# Fitting a minibinder to a bacterial DUF1285 protein

This site on a bacterial DUF1285 domain-containing protein poses a problem of mixed chemistry. Tryptophan, methionine and leucine side chains lie beside loops rich in polar and acidic groups, so a binder has to cover greasy surface without stranding groups that need water or a hydrogen-bond partner.

The target sequence: MKPGDHPDFYRLAPPPGASRDSTIRLDKEGRFWHDGERVEHQAMEQALRSWVAVHPDDGRPILTNGYDWCYFQVDDAPLFVSALHVRESGTTLVLFDGTEELLDPSTLALGADGVVYARARGGTLEARFSRHAQTQLEPLLVEAEPPTVSVGGKTVVLPDRRRAG

The starting 90-residue minibinder: KMSVEEFKERMKKALEELKDELDEEEVEEFEDLIEEGEEGKFYAYSLFFYVARKGKEDKALEIAKKYGFPVKDKNILFDPDYLIKYPDEI

This is the structural model for those sequences.
């Protein structure tokens, strides 16, 4: 059982001299940046992807490995959909950290630029579709206005995504 | 630059010196993380953060320094900015 499994974990003061802030930024294409430089170390970036979470008290995006945590900047969405697995039982999101979860079609939305978003992690985090994932979604689109998808026999109209200021 | 093999060697020694601050399940967890190589080292390094948060910051700092792990401002910190900048130093 990691410390991060306990609610009080996120309320502990940092050690003396430490800060909960960081200079890490996740851009709208899913790339990590540190002090304006691209994170290019492959294993480190993979770890960062797996560390994306939400602070339970304020809803802000955080990085945590279960032993400690910090805030980071998210330019658009904190998660990304790399691919879909379309099955008779439903559609599965493949997230950019390699984890999978069932798509809740009622969370689908369209951004101003035509990019699709869904919610993941029990609805706590928004996930931006990659170009590949959008191509995989296209066969599920029903020709309708406003845009509509059919997933698992369920028909869902895609609302406009709310902009986060 | 610290290799994965050097990381494992130093972390195993650090864990041996810190294991009295951990229960048996925690020791086993860190042993497993240490053996995961490149993928596990960013989790295994948290041994120092964890011991410090249990109130043994001075001991965690001493052992991290003893085995050549970087520390920031004389404190053991979860500092992903540092880990990102110097991923091969742990």
């Amino acid at each position: 059982m990691k410390p991060g499994d306990h609610p009080d974990f996120y309320r502990l003061a940092p050690p003396p001299g430490a800060s909960r802030d960081s200079t890490i930024r996740l851009d709208k294409e899913g790339r990590f940046w540190h002090d304006g430089e691209r994170v290019e170390h492959q294993a480190m970036e993979q770890a960062l992807r797996s560390w994306v979470a939400v602070h339970p008290d304020d809803g802000r995006p955080i990085l945590t490995n279960g032993y400690d945590w910090c805030y980071f900047q998210v330019d658009d969405a904190p998660l990304f959909v790399s691919a879909l697995h379309v099955r008779e039982s439903g559609t599965t999101l493949v997230l950019f950290d390699g984890t999978e979860e069932l798509l809740d079609p009622s969370t689908l939305a369209l951004g101003a630029d035509g990019v699709v978003y869904a919610r993941a992690r029990g609805g706590t985090l928004e996930a931006r579709f990659s170009r590949h994932a959008q191509t995989q979604l296209e066969p599920l689109l029903v020709e309708a206005e406003p845009p509509t998808v059919s997933v698992g026999g369920k028909t869902v109209v895609l609302p406009d995504r709310r902009r986060a200021g | 630059k610290m290799s994965v093999e050097e990381f494992k060697e130093r972390m195993k020694k650090a864990l041996e010196e810190l294991k009295d601050e951990l229960d048996e399940e925690e020791v086993e967890e860190f042993e497993d993380l240490i053996e995961e190589g490149e993928e596990g080292k960013f989790y295994a390094y948290s041994l120092f953060f964890y011991v410090a948060r249990k109130g043994k910051e001075d001991k965690a700092l001493e052992i991290a320094k003893k085995y050549g792990f970087p520390v920031k401002d004389k404190n053991i910190l979860f500092d992903p900015d540092y880990l990102i900048k110097y991923p091969d130093e742990i």

All structures and outcomes here are a model's predictions, untested by experiment. Each candidate makes its substitutions in the binder, starting from the best design so far.

## Candidate 1: D81E

Binder D81, in helix 5, rests against target S22 and H34 and hydrogen-bonds to T23 and H34. Lengthening it to glutamate leaves predicted binding about the same, and the starting design stays. E81 keeps the bonds to T23 and reaches target I24, which suggests that either acid fits.

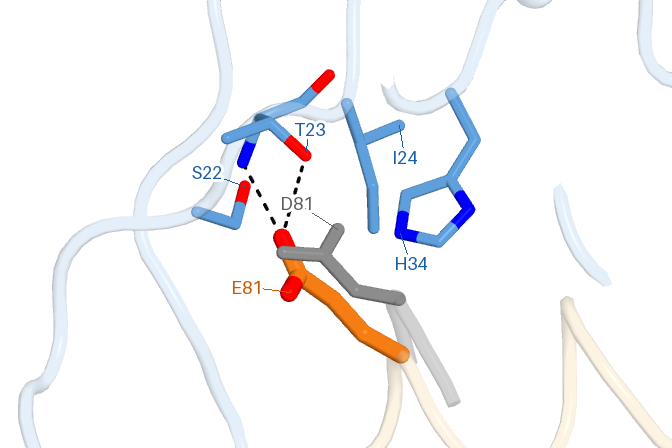
D81E beside target S22, T23, I24 and H34, with the old side chain gray, the new one orange and the target's residues blue. Here and below, any dashes link polar atoms that lie close in one sampled model; a bond that most other predictions lack is treated as absent in the text.

## Candidate 2: E29D and D81E

D81E returns with a shortening of binder E29, which hydrogen-bonds to target Y67. The modelled interface improves, and both substitutions carry forward.

D29 only grazes target M1 and Y67, E81 bonds to T23 and H34, and binder L83 settles against target M44 and W51. Since D81E alone is neutral, E29D seems to matter, by itself or in combination, though its own contacts do not explain why.

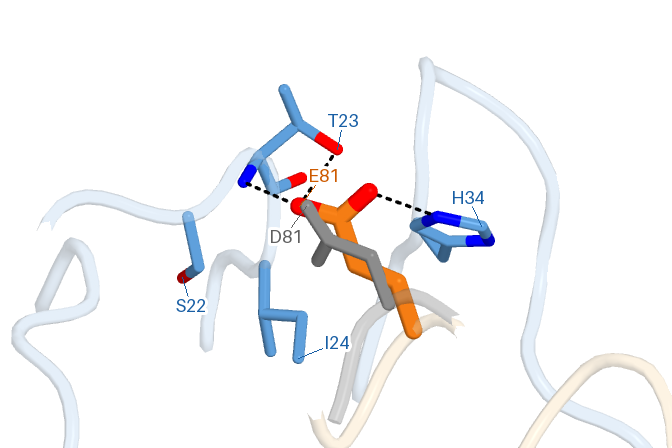
D81E with target S22, T23, I24 and H34.

## Candidate 3: E81T and D88R

Two binder acids are replaced: E81, bonded to target T23 and H34, and D88, bonded to target H41. By the model, this candidate is far less likely to bind, and it is dropped. It cannot be placed reliably on the target. Lost hydrogen bonds may be responsible, but neither substitution is isolated.

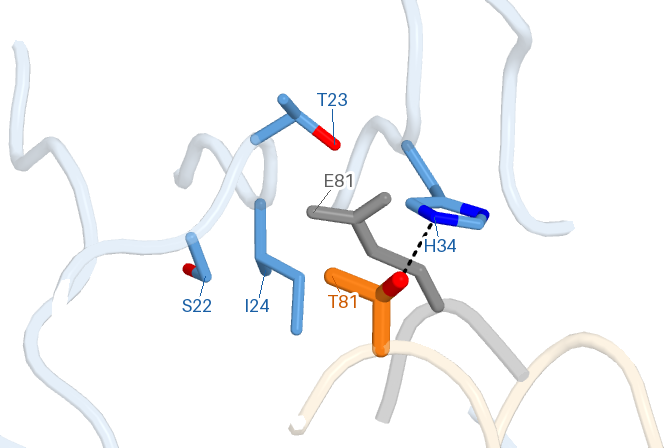
E81T with target S22, T23, I24 and H34.

## Candidate 4: F78Q

Binder loop residue F78 lies against target W51, N65, D68 and W69, and its backbone bonds to D68. Glutamine here is predicted to diminish binding, so F78 stays. Q78 touches only target P15, probably because a polar amide is a poor stand-in for a ring among tryptophans.

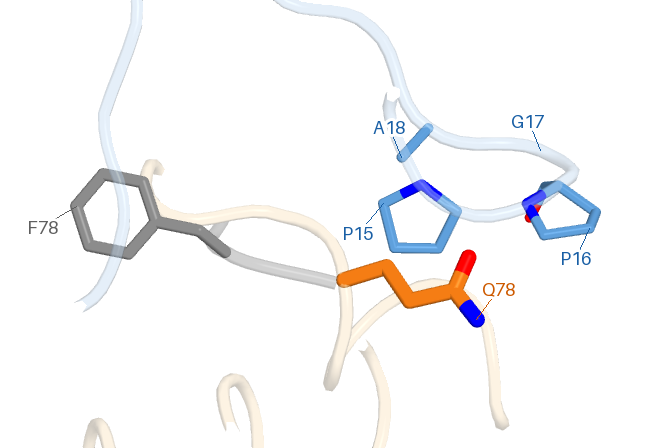
F78Q near target P15, P16, G17 and A18, with the old binder overlaid on the new pose.

## Candidate 5: E57S and F78L

The same phenylalanine becomes leucine, while binder E57, which has no lasting target contact, becomes serine. The modelled interface deteriorates, and neither is kept. L78 merely brushes target R20, D68 and W69. Hydrophobicity without the ring's reach may be insufficient, although E57S could contribute.

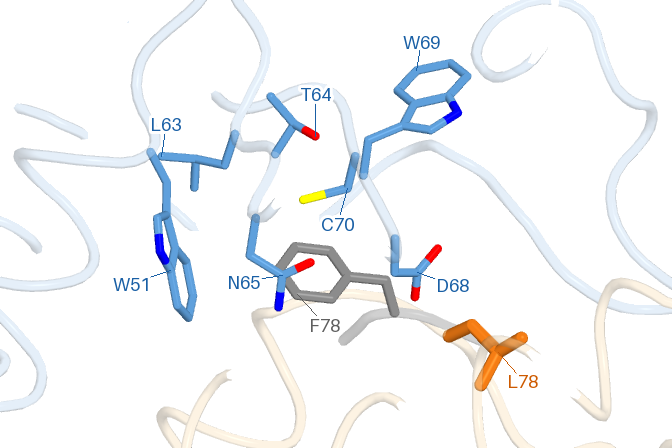
F78L with target residues including W51, N65, D68 and W69.

## Candidate 6: R53Y

In helix 3, binder R53 touches target P15 and forms a salt bridge with D68, but sits near the like-charged R20. Tyrosine makes little difference to predicted binding and is not adopted.

Y53 lies against target F9, L12 and P15 and hydrogen-bonds to R20 and the F9 backbone. These gains plausibly just offset the loss of the salt bridge and of several contacts made by binder F78.

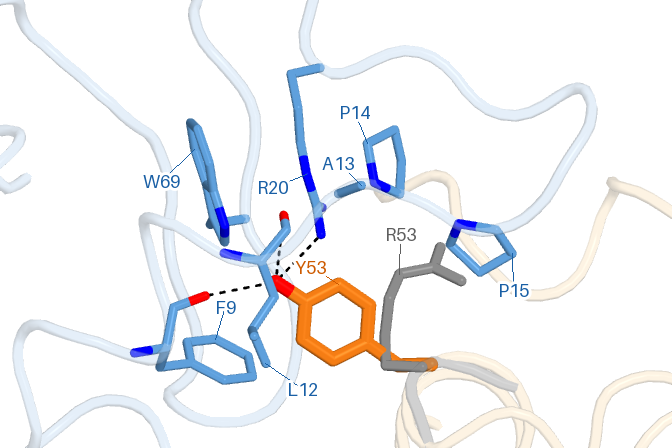
R53Y with target residues including F9, L12, P15 and R20.

## Candidate 7: E25M and N75M

Methionines replace binder E25, which skims target M1, and loop residue N75, which has no stable target partner. The pair is predicted to diminish binding sharply and is discarded. No dependable bound structure emerges. The old contacts do not explain this; greasy groups at polar positions might unsettle the binder itself.

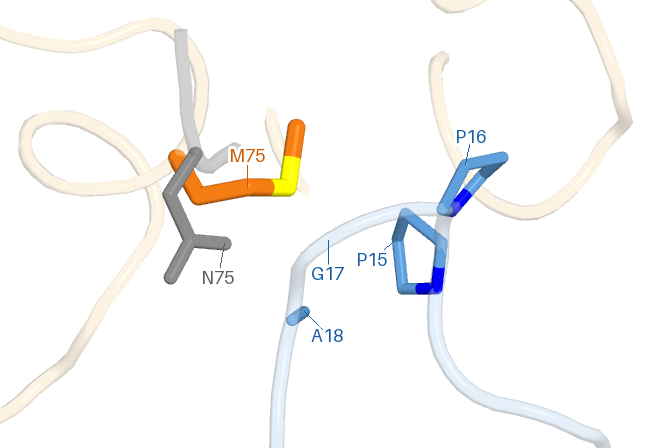
N75M near target P15, P16, G17 and A18.

## Candidate 8: F30Q and P87H

Binder F30, in helix 2, leans on target Y67, and binder P87 meets target H41. With glutamine and histidine in their places, the model finds binding much less likely, so both are rejected. The binding position becomes uncertain. Losing an aromatic partner for Y67 or crowding H41 could each be the cause.

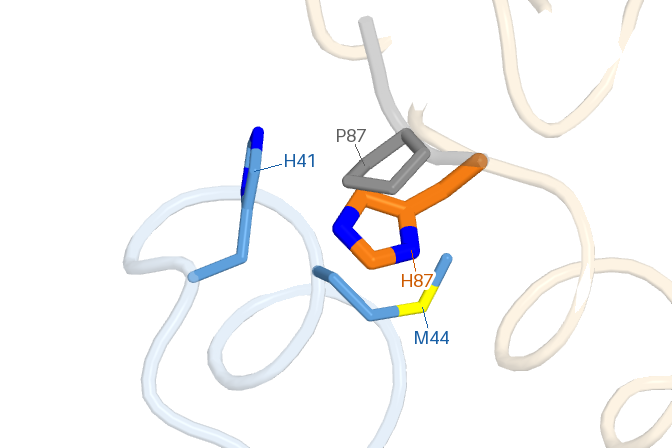
P87H with target H41 and M44.

## Candidate 9: Y43L and I84S

Binder Y43 hydrogen-bonds to target S50 and W51 and touches N65, while binder I84 nestles among target I24, H34, V39, M44 and L48. Changing them to leucine and serine makes the modelled interface deteriorate severely, and the pair is set aside.

The model settles on no trustworthy arrangement. A small polar serine in such a hydrophobic pocket is a natural suspect, but Y43L may share the blame.

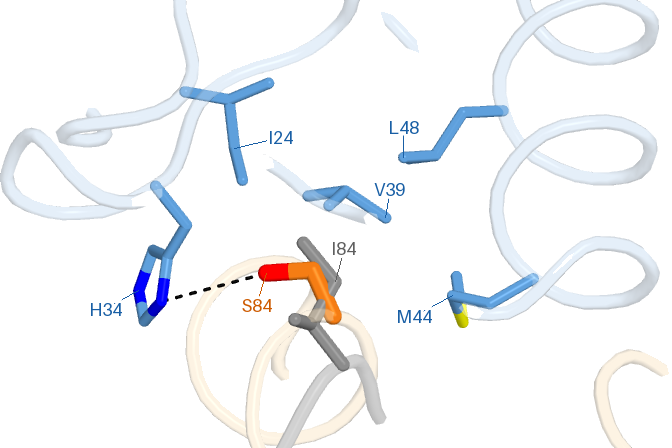
I84S with target I24, H34, V39, M44 and L48.

## Candidate 10: F42A and D88S

Both substitutions shrink binder side chains: F42 covers target A43, M44 and W51, and D88 bonds to target H41. Predicted binding falls steeply, and neither is retained. With no reliable complex to inspect, one can only infer that uncovering the hydrophobic patch, losing the bond, or both are costly.

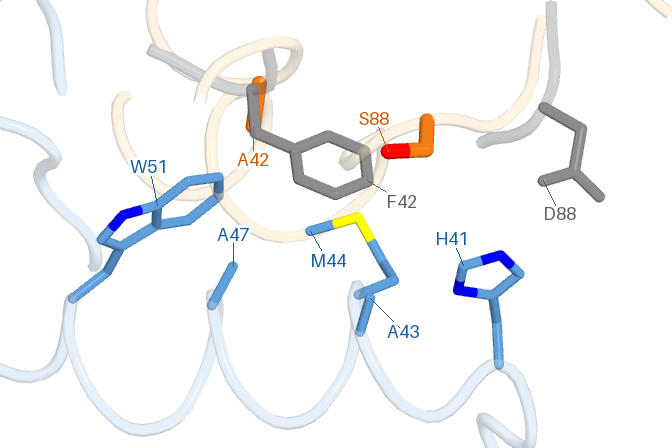
F42A and D88S overlaid on the earlier design's pose, with target H41, A43, M44, A47 and W51.

## Candidate 11: P80L

Binder P80, in helix 5, touches target I24 and C70. Leucine here is predicted to boost binding greatly, giving a new best design so far.

L80 reaches target W51, L63, N65 and D68, and its backbone hydrogen-bonds to D68. It takes over that bond and the W51 and N65 contacts from binder F78. Leucine probably helps twice, with a side chain that extends farther into the hydrophobic patch and a backbone NH that proline lacks.

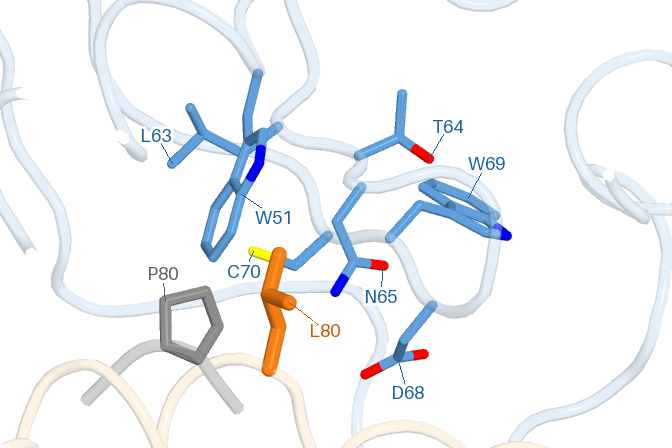
P80L with target residues including W51, L63, N65 and D68.

## Candidate 12: Y43E and P87A

Glutamate replaces binder Y43, the partner of target S50, W51 and N65, and alanine replaces binder P87, which now touches target H41 and M44. The result is more likely to bind, by the model, and both carry forward.

E43 still touches and hydrogen-bonds to W51, A87 keeps proline's partners, and binder E38 and L83 regain contact with target A43 and M44, respectively. Smaller residues may let the helices seat better, but the credit cannot be divided.

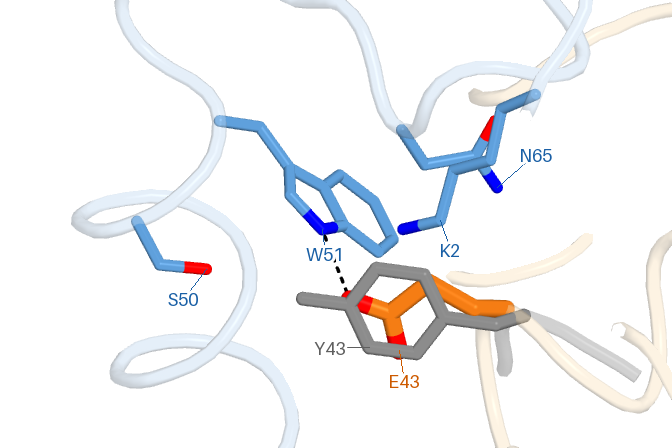
Y43E with target K2, S50, W51 and N65.

## Candidate 13: L83R

Binder L83 sits against target M44 and W51. With arginine there, the modelled interface deteriorates markedly, so leucine stays. R83 makes only glancing contact with target M44, W51 and N65. A charged group that prefers water seems ill suited to this greasy surface.

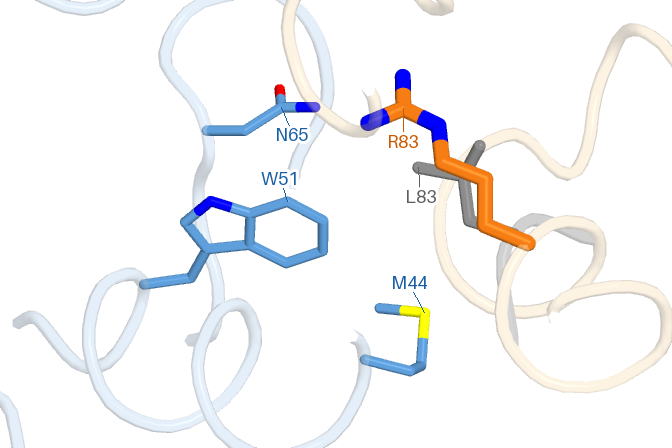
L83R with target M44, W51 and N65.

## Candidate 14: F42I

Isoleucine takes the place of binder F42 over target A43, M44 and W51. This is predicted to diminish binding greatly, and F42 is retained.

I42 touches the same residues, but binder E38 loses target A43 and binder L83 loses target W51. A branched side chain apparently cannot reproduce the flat ring's fit, even with the same neighbors.

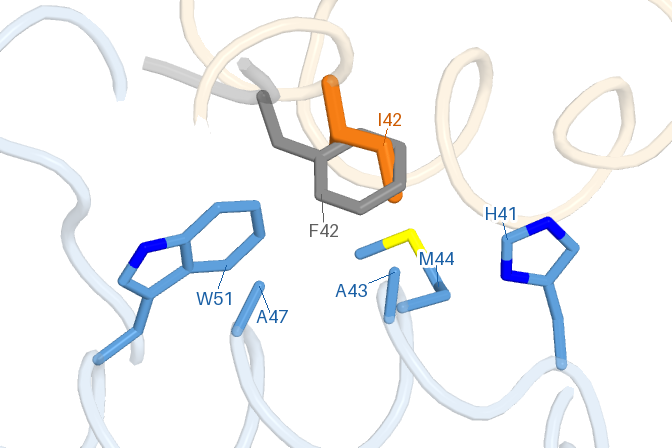
F42I with target H41, A43, M44, A47 and W51.

## Candidate 15: E43V and D79S

Two binder acids become neutral: E43, bonded to target W51, and loop residue D79, close to the like-charged target D68. Together the substitutions are predicted to boost binding, and this becomes the best design so far.

V43 contacts target W51 and Y67, while S79 lightly touches D68. Relief of charge repulsion and a nonpolar neighbor for the two rings are both plausible reasons, and neither is tested alone.

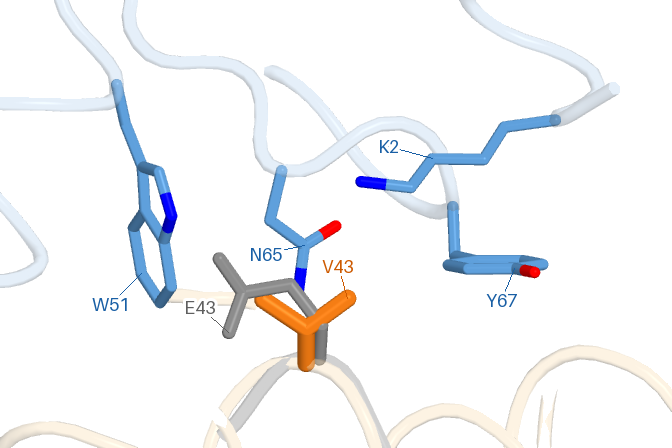
E43V with target K2, W51, N65 and Y67.

## Candidate 16: L77H and E81F

Binder L77, by now without a steady target contact, becomes histidine. Binder E81, which bonds to target T23 and H34 and touches S22 and I24, becomes phenylalanine. The model rates binding far less likely, and both are dropped.

H77 meets target P15, while F81 keeps only a contact with H34. The lost hydrogen bonds are a likely cause, though L77H may also matter.

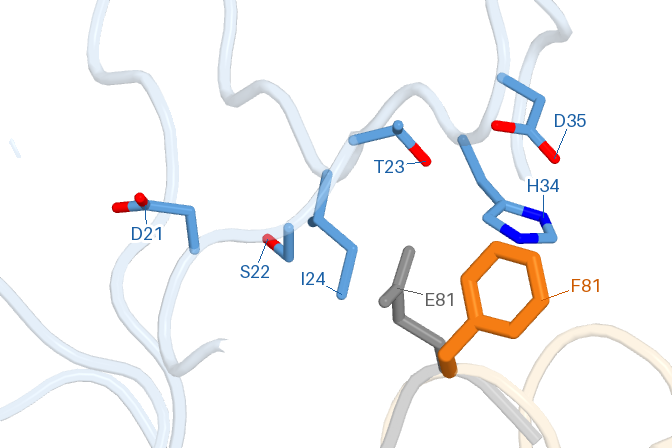
E81F with target residues including S22, T23, I24 and H34.

## Candidate 17: F42E and E81L

Binder F42, now against target H41, A43, M44 and W51, turns acidic, while E81, the partner of target T23 and H34, turns hydrophobic. The modelled interface deteriorates drastically, and neither substitution is kept. No credible placement is found, perhaps because a charge faces greasy surface while polar groups lose their partner.

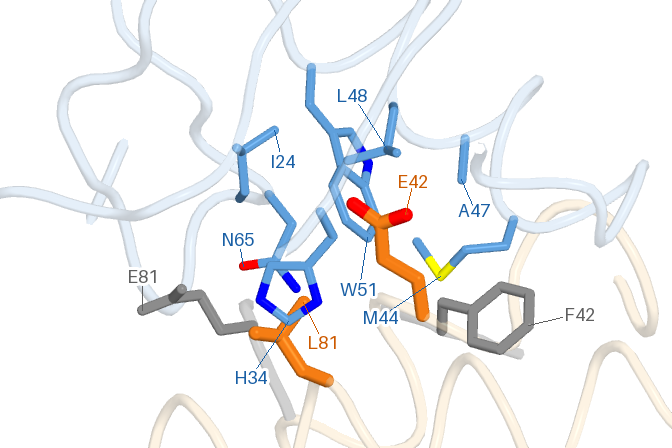
E81L and F42E overlaid on the earlier design's pose, with target residues including I24, H34, M44 and W51.

## The best design overall

Candidate 15 is the best overall and, by the model, far more likely to bind than the start. Its net substitutions are E29D, Y43V, D79S, P80L, D81E and P87A, and its interface is predicted with confidence.

Its sequence: KMSVEEFKERMKKALEELKDELDEEEVEDFEDLIEEGEEGKFVAYSLFFYVARKGKEDKALEIAKKYGFPVKDKNILFSLEYLIKYADEI

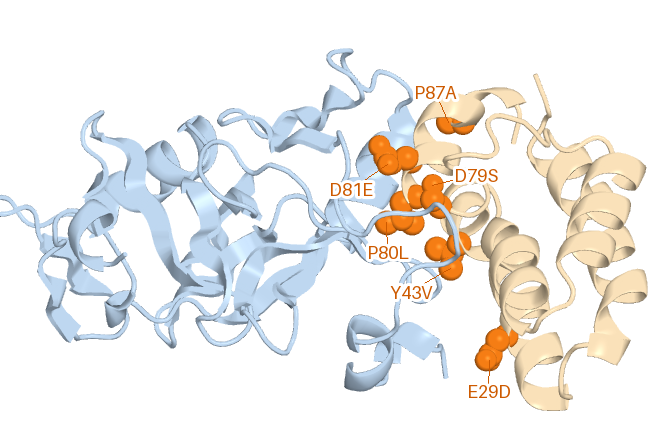
The whole final complex, with the target pale blue, the binder pale orange and side chains that differ from the start as orange spheres.

## What this target wants from a binder

The predictions favor well-shaped hydrophobic cover around target W51 and M44: an aromatic ring at binder position 42, leucines at 80 and 83, and probably isoleucine at 84. Valine at 43 and alanine at 87 also suit the site, though each arrives in a paired substitution. Binder F30 and Y50 rest on target Y67, and phenylalanine is preferred at binder position 78, at least while 80 is proline.

Around that core, the model favors an acid at binder position 81 for target T23 and H34. Target D68 receives a backbone hydrogen bond from binder L80 and a salt bridge from R53, and may prefer a neutral neighbor at 79.

The predictions argue against charge at binder position 83, losing the ring at 42 and, less certainly, a polar residue at 84 or a greasy one at 81. Even positions with little target contact cannot be assumed free to change.